# Swapping residues in a nanobody against an ArsR family regulator

The target is an ArsR family transcriptional regulator from Hyphomicrobiales.

Target sequence: MADPTRRTIFEKLAAGSMNASALREGMEISQPAMSQHLGVLRVAGLVREERRGRFVNYEVDPEGLALIAQWLAKYRAYWPARMEALKLLLKDMDQ

Starting nanobody, numbered sequentially rather than by an antibody scheme: QVQLQESGGGLVQAGGSLRLSCAASGNIRAILAMGWYRQAPGKEREFVASIDILDIIDYADSVKGRFTISRDNAKNTVYLQMNSLKPEDTAVYYCAVIVVERGRGNEPHLYWGQGTQVTVSS

Structure prediction before any mutation:
């Protein structure tokens, strides 16, 4: 699959809040595909919307990050060490 | 209250291909990760491949280059495309899914499929 990963979207938001159009800059991804990825992340509680007037920005949701950390702590015996990059990203954001 | 439906297993000649599917349904708010494990007779269950909600993909060394994991978010379905199959790939393959359920707070829970037999004849 040649589509950008949700990891790239999440990493961009970890660097700063932005709207969907700004997220798509530098990514070869359609507007519907971006909306779908943001929807998945939002429903999981990893990102949240921030409304500023008529504009909608996205940002990482700190409470959603706690959910991922709980998953990694509880089920790490079943998941490979290669998920360490996600774990380190979550640890840095919890600080 | 989450059900996993696995399919796609069977008997195949060495060098052949199979595609496994696992569809998750039920009381699902979010799927944090999906993966495949396998267990040969007399051996412990071993990791094969996984994909998580951030699109981080991992494979066991023994299947790299031959197996490909993918998913369809609209159908809550994970796939395992298995190419260049070898007799040592013979095992029961299990789907594993980590889910956050509606109305049960934010606690993740691990669900396992019933398993599907893959047999690779030489």
């Amino acid at each position: 699959m040649a589509d950008p990963t949700r990891r790239t979207i999440f990493e961009k938001l970890a660097a700063g809040s932005m709207n969907a159009s700004a997220l798509r800059e530098g990514m070869e991804i359609s507007q519907p595909a971006m909306s779908q990825h943001l929807g998945v992340l939002r429903v999981a509680g990893l990102v949240r919307e921030e409304r500023r007037g008529r504009f909608v920005n996205y940002e990482v949701d700190p409470e959603g990050l706690a959910l991922i950390a709980q998953w990694l702590a509880k089920y790490r015996a079943y998941w490979p060490a290669r998920m360490e990059a996600l774990k380190l990203l979550l640890k840095d954001m919890d600080q | 209250q989450v059900q996993l439906q696995e399919s796609g297993g069977g008997l195949v000649q060495a060098g052949g291909s199979l595609r496994l599917s696992c569809a998750a349904s039920g009381n699902i708010r979010a799927i944090l990760a999906m993966g495949w494990y396998r267990q040969a007779p007399g051996k412990e269950r071993e990791f094969v491949a996984s994909i998580d909600i951030l699109d981080i993909i991992d494979y066991a060394d023994s299947v790299k280059g031959r197996f490909t994991i993918s998913r369809d978010n609209a159908k809550n379905t994970v796939y395992l495309q298995m190419n260049s199959l070898k007799p040592e790939d013979t095992a029961v393959y299990y789907c594993a899914v980590i889910v956050v359920e509606r109305g049960r707070g934010n606690e993740p829970h691990l669900y396992w499929g019933q398993g599907t037999q893959v047999t690779v004849s030489s």

All structures and binding changes here are computed rather than measured, and reflect how a prediction model rates each variant's interface.

## Ala30Leu + Gly35Ser + Ile56Val

In the nanobody, CDR1's Ala30 rests on target Ala44, framework Gly35 grazes target Trp79, and CDR2's Ile56 lies against target Arg7 and Leu86. What comes of enlarging the first two and trimming the third?

The variant scores below the starting design, which remains the running best. No reliable pose emerges, so the contacts cannot explain the drop.

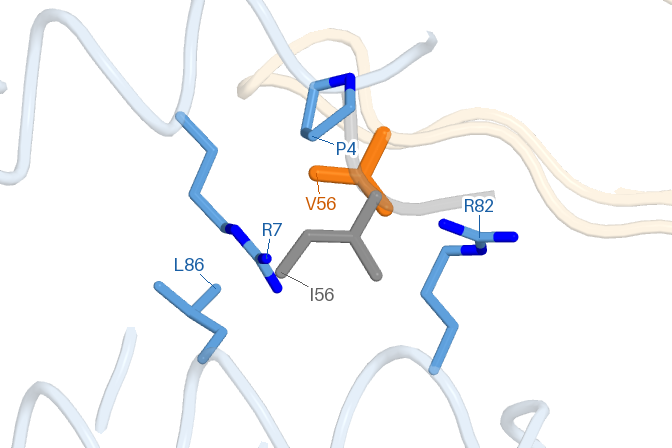
Ile56Val near target Arg7 and Leu86, with the old side chain gray, the new one orange and target residues blue. The close-ups each come from a single predicted structure, whose polar contacts are dashed; the description keeps to bonds found in a majority of the models.

## Leu54Val + Asp55Gly + Asn106Tyr

CDR2's Leu54 packs against target Arg7 and Phe10, and Asp55 hydrogen-bonds to the backbone of target Arg6. CDR3's Asn106 skims target Leu67 and Gln70. How does a step that shrinks the CDR2 pair and adds a ring to CDR3 fare?

Predicted affinity is far lower, and the model cannot place the nanobody with confidence. Less hydrophobic reach at 54 and a missing carboxylate at 55 are plausible causes, though neither is isolated.

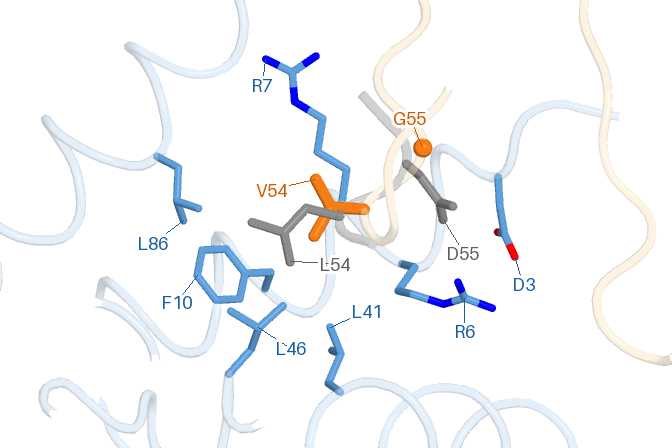
Leu54Val + Asp55Gly near target Arg6, Arg7 and Phe10.

## Pro108Asn

Pro108 in CDR3 sits against target Leu67, Gln70 and Trp71, and its backbone hydrogen-bonds to target Lys74. What does a polar, more flexible residue do here?

Predicted affinity is about unchanged, and the running best stays. Asn108 makes backbone hydrogen bonds to target Lys74 and Tyr75 but gives up the ring's packing. The nanobody also loses its Asn73 bond to target Arg6 and its Glu107 salt bridge to target Lys74. The new backbone bond may offset these losses.

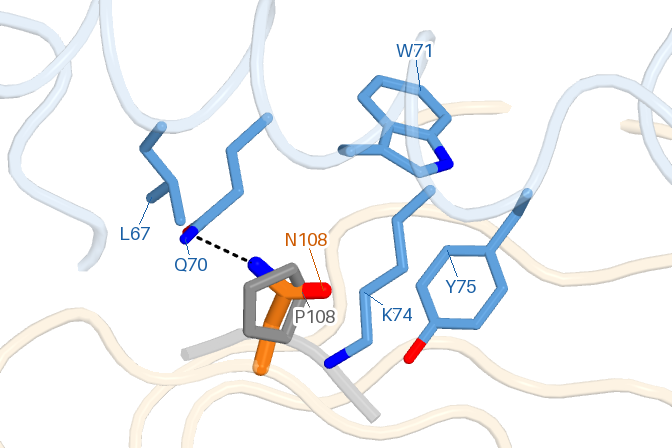
Pro108Asn near target Trp71, Lys74 and Tyr75.

## Leu32Arg + Ile56Pro + Glu107Arg

CDR1's Leu32 touches target Leu67 and Trp71, Ile56 touches target Arg7 and Leu86, and CDR3's Glu107 pairs with target Lys74. Where do two arginines and a proline leave the design?

It scores far below the running best, with no dependable pose. Each swap is suspect: Arg32 brings charge to a hydrophobic patch, Pro56 constrains the backbone, and Arg107 could repel the target lysine.

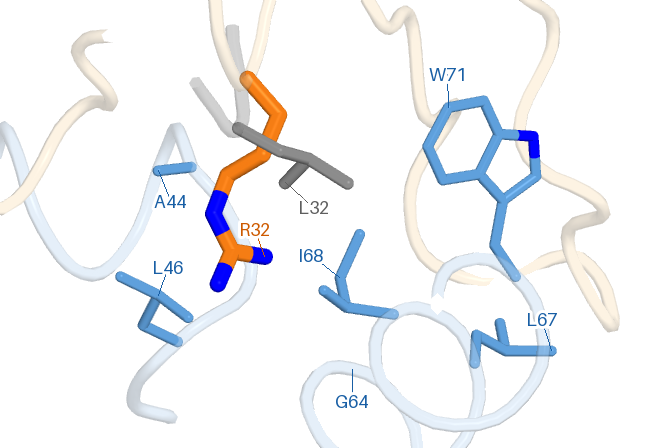
Leu32Arg near target Leu67, Ile68 and Trp71.

## Ile98Trp

Ile98 in CDR3 nestles among target Trp71, Tyr75 and Trp79. How does another aromatic ring suit this cluster?

This swap scores below the running best and leaves the binding mode uncertain. Tryptophan is probably too bulky for the space between the target's rings.

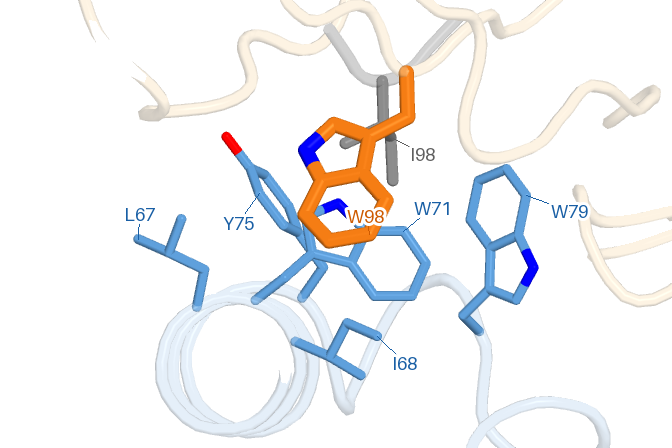
Ile98Trp near target Trp71, Tyr75 and Trp79.

## Asp55Glu + Ile56Gln + His109Ile

Asp55 bonds to the backbone of target Arg6, Ile56 lies on target Arg7 and Leu86, and CDR3's His109 brushes target Tyr75. What follows from a longer acid, an amide and a hydrophobic residue in their places?

Predicted affinity is higher, and this becomes the running best. Glu55 hydrogen-bonds to the backbones of target Thr5 and Arg6, and both packs against and forms a salt bridge with that arginine. Gln56 hydrogen-bonds to target Arg7, while Ile109 stays peripheral. Elsewhere, nanobody Arg29 gains a bond to the backbone of target Ala44, Asn106 settles on target Leu67, and Asn73 loses its bond to target Arg6. A better polar match to the target's arginines likely helps, although the swaps share the credit.

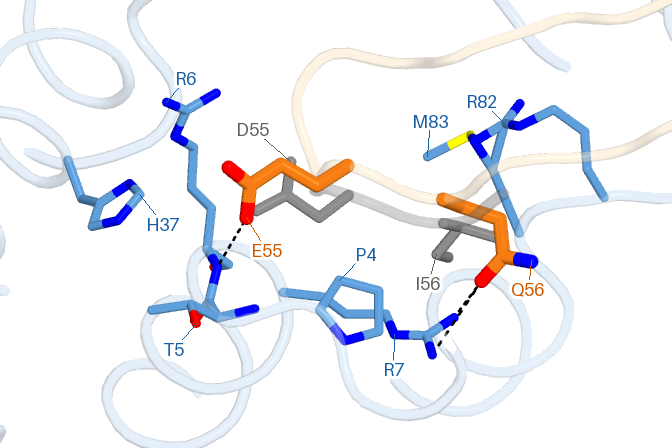
Asp55Glu + Ile56Gln near target Thr5, Arg6 and Arg7.

## Asp52Arg

In the running best, CDR2's Asp52 makes only glancing contact with target Trp71 and Met83. What happens when its charge is reversed?

The result scores far below the running best, and no convincing complex forms in the model. A long, positive side chain may fit poorly against this arginine-rich surface. Light contact evidently does not make a position free to change.

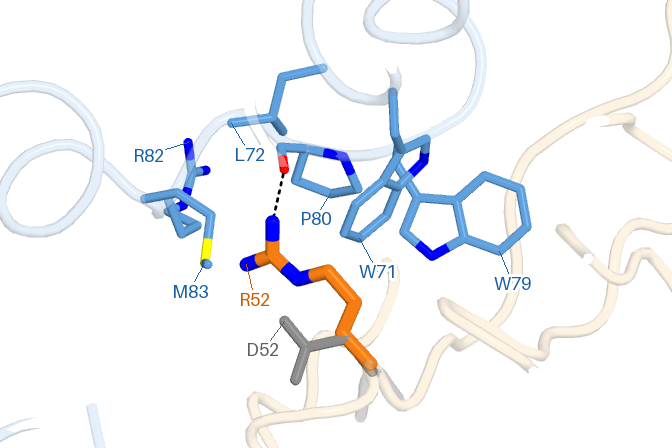
Asp52Arg near target Trp71, Arg82 and Met83.

## Leu54Phe

Leu54 now packs against target Arg7, Phe10 and Leu86, with a backbone-to-backbone hydrogen bond to that arginine. How does phenylalanine compare?

It scores above the running best and is carried forward. Phe54 keeps those packing partners and adds target Leu41, Leu46, Ile68 and Met83, while the backbone of nanobody Asn106 gains a bond to target Gln70. The ring appears to fill a hydrophobic pocket that leucine only partly occupies.

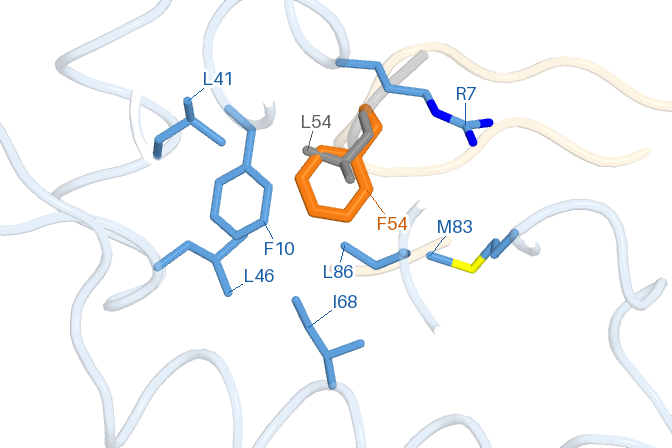
Leu54Phe near target Phe10, Leu41, Leu46 and Ile68.

## Phe54Trp

Phe54 occupies the pocket lined by target Arg7, Phe10, Leu41, Leu46, Ile68, Met83 and Leu86. What does a still larger ring do?

Predicted affinity is much lower, so phenylalanine stays. Trp54 touches the same residues except target Met83, but Glu55 loses its bond to the backbone of target Arg6, and Asn106 its bond to target Gln70. The indole may overfill the pocket and shift the loops, though these modest contact changes hardly explain so large a fall.

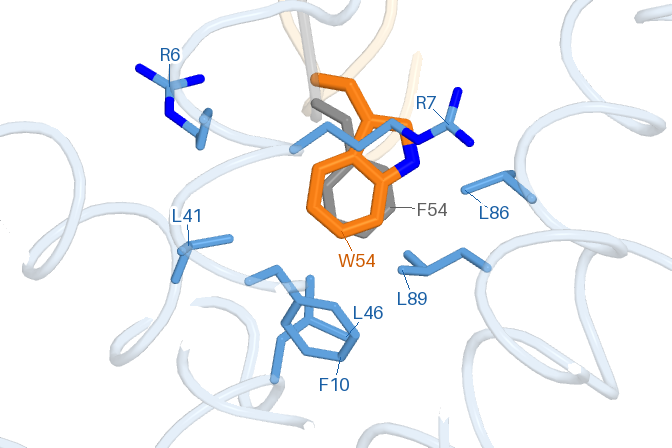
Phe54Trp near target Phe10, Leu41, Leu46 and Leu86.

## Ala33Asp + Ile51Thr + Glu107Asp

CDR1's Ala33 rests on target Trp71 and Trp79, CDR2's Ile51 has no steady partner, and Glu107 pairs with target Lys74. How do a new acid, a hydroxyl and a shorter acid change things?

Together they score above the running best and replace it. Asp33 forms a salt bridge with target Arg82, Thr51 grazes that arginine, and Asp107 keeps the bridge to target Lys74. Nanobody Ile53 gains packing on target Trp71, while Phe47 and Asp58 leave target Pro80 and Phe54 leaves target Leu86. Engaging the arginine is a likely source of the gain, but no swap is tested alone.

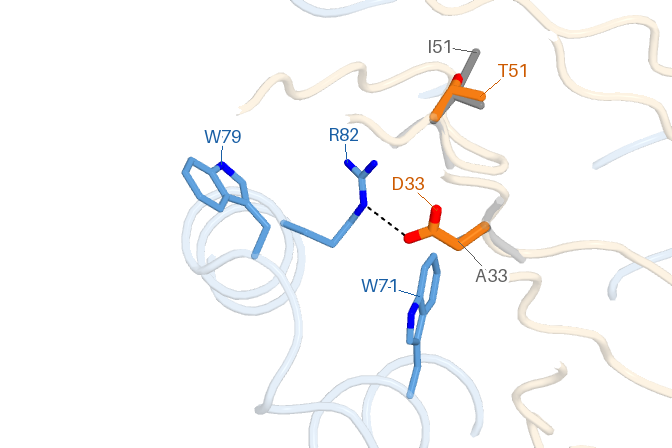
Ala33Asp + Ile51Thr near target Trp71, Trp79 and Arg82.

## Asp52Leu + Phe54Leu + Gln56Ile

Asp52 now touches target Trp71 and forms a salt bridge with target Arg82, against which Gln56 also lies. Phe54 contacts target Arg7, Phe10, Leu41, Leu46 and Leu89. What if all three become aliphatic?

The design scores far below the running best, without a trustworthy pose. Removing a partner for the target arginine while underfilling the pocket could account for this.

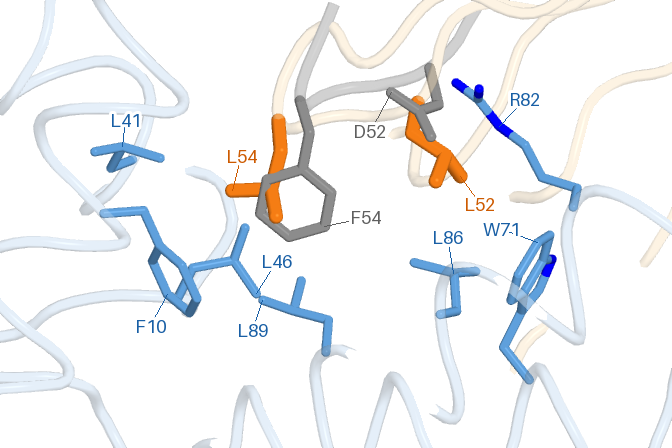
Asp52Leu + Phe54Leu near target Phe10, Leu41, Trp71 and Arg82.

## Leu32Phe + Phe54Val + Pro108Ala

Leu32 lies on target Leu67 and Trp71, Phe54 sits in its pocket, and Pro108 covers target Leu67, Gln70, Trp71, Lys74 and Tyr75. What is the effect of adding bulk at 32 and removing it at the other two?

Predicted affinity is far lower, and the model finds no firm placement. Valine probably leaves much of the pocket empty, though the other swaps may contribute.

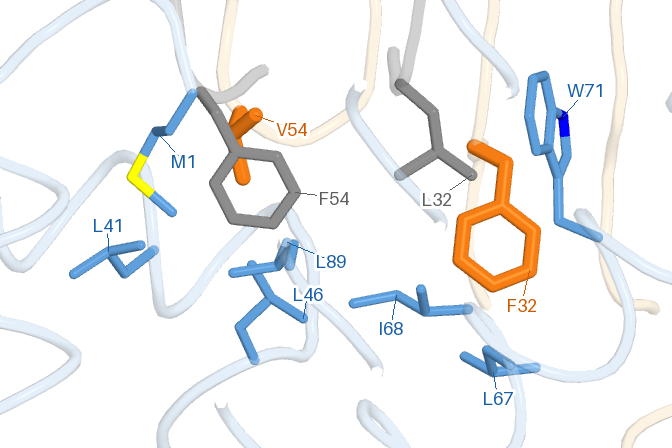
Leu32Phe + Phe54Val near target Leu41, Leu46, Leu67 and Trp71.

## Asp33Lys + Ile98Val + Pro108Val

Asp33 pairs with target Arg82, and Ile98 now leans on target Tyr75. Pro108 packs along the target from Leu67 to Tyr75, with backbone bonds to Lys74 and Tyr75. How do a lysine and two valines perform?

They score below the running best. Lys33 and Val98 both pack against target Trp71 and Trp79, and the salt bridge from 33 is gone. Val108 keeps most of proline's packing, but its backbone bonds to target Gln70 instead. Nanobody Leu32 loses target Leu67, Ile53 loses target Trp71, and Asn106 shifts its bond from the backbone to the side chain of target Glu63. The reversed charge at 33 may outweigh the new packing.

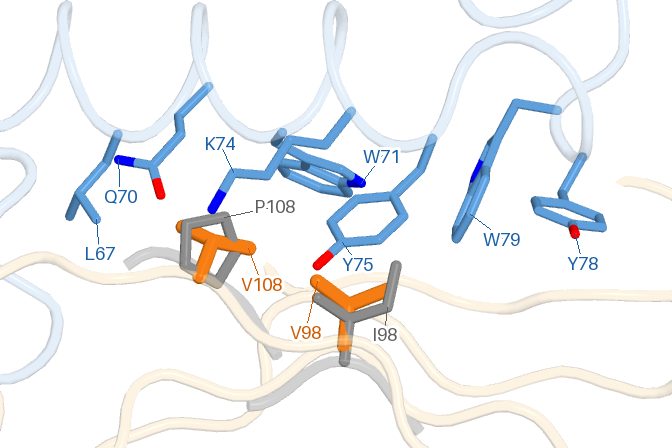
Ile98Val + Pro108Val near target Gln70, Trp71, Tyr75 and Trp79.

## Ser50Asn + Ile98Leu + Pro108Arg

CDR2's Ser50 hydrogen-bonds to target Arg82 through both backbone and side chain. Ile98 touches target Tyr75, and Pro108 lies across the target's Leu67 to Tyr75 stretch. What results from swapping all three?

Predicted affinity is much lower, and the pose is unresolved. Arg108 would put positive charge near target Lys74, and Asn50 might disturb the bonds to target Arg82, but the cause remains open.

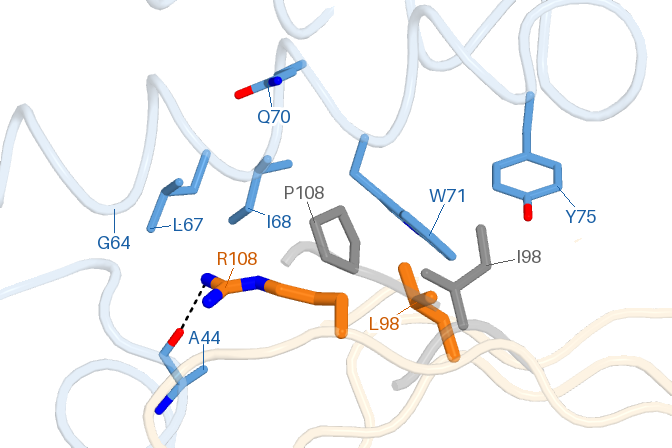
Ile98Leu + Pro108Arg near target Leu67, Trp71 and Tyr75.

## Phe54Leu + Glu55Asp + Gln56Ile

Phe54 fills the pocket, Glu55 grips target Arg6, and Gln56 lies on target Arg82. How do the starting residues fare when restored in this setting?

This step scores far below the running best. Leu54 keeps the backbone bond to target Arg7 but packs only against that residue and target Phe10. Asp55 touches target Pro4, bonds to the backbones of target Thr5 and Arg6, and retains the salt bridge. Ile56 moves to target Leu86. With the acid still well engaged, lost pocket filling seems the likeliest cause.

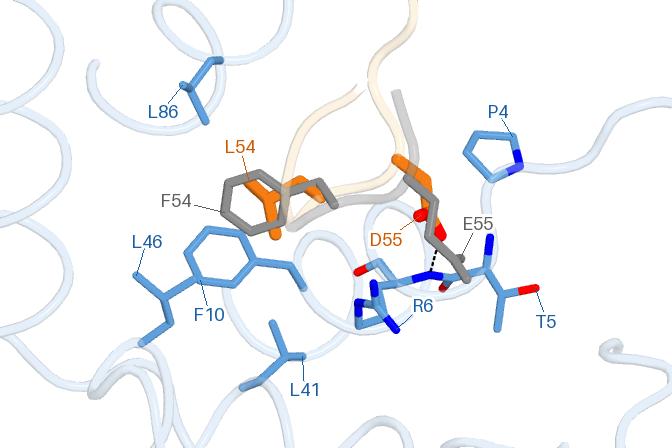
Phe54Leu + Glu55Asp near target Arg6, Phe10, Leu41 and Leu46.

## Ser50Ala + Gln56Trp + Ile109Trp

Ser50 hydrogen-bonds to target Arg82, Gln56 rests against it, and Ile109 only brushes target Lys74 and Tyr75. What comes of removing a hydroxyl and adding two large rings?

Predicted affinity is lower, so the running best stands. Ala50 scarcely reaches target Arg82, Trp56 spreads over target Pro4, Arg7, Arg82 and Ala85, and Trp109 remains marginal. The extra surface apparently does not repay the lost hydrogen bonds.

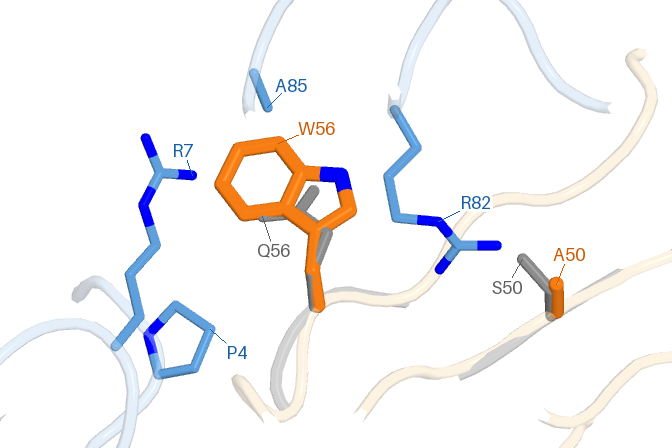
Ser50Ala + Gln56Trp near target Pro4, Arg7, Arg82 and Ala85.

## What the predictions favor

The best design carries Ala33Asp + Ile51Thr + Leu54Phe + Asp55Glu + Ile56Gln + Glu107Asp + His109Ile. It scores far above the starting nanobody, and its interface is modelled with confidence.

Final sequence: QVQLQESGGGLVQAGGSLRLSCAASGNIRAILDMGWYRQAPGKEREFVASTDIFEQIDYADSVKGRFTISRDNAKNTVYLQMNSLKPEDTAVYYCAVIVVERGRGNDPILYWGQGTQVTVSS

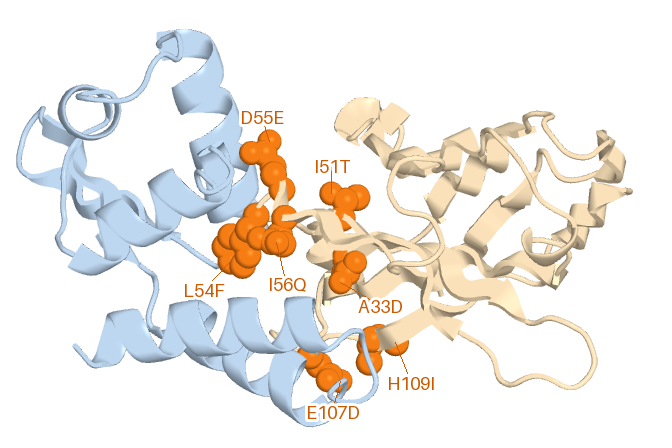
The final complex, with the target pale blue, the nanobody pale orange and side chains that differ from the start as orange spheres.

The clearest preference is for phenylalanine at nanobody position 54, in the pocket around target Phe10, Leu41 and Leu46. Single swaps place it above both leucine and tryptophan.

The predictions also favor acids facing the target's positive charges, though mostly on evidence from combined swaps. Nanobody Asp33, Asp52 and Asp58 surround target Arg82, supported by hydrogen bonds from Ser50. Glu55 meets target Arg6, and Asp107 meets target Lys74.

Moderately sized hydrophobic residues carry much of the rest: nanobody Leu32, Ile53, Ile98, Val100, Pro108 and Leu110 cover the surface around target Leu67, Trp71 and Tyr75. Asparagine is also tolerated at 108, at least in the starting design.

The main things to avoid are tryptophan at 54 or 98 and arginine at 52. More tentatively, the predictions discourage small residues at 54, positive charge at 32, 33, 107 or 108, and loss of the hydroxyl at 50.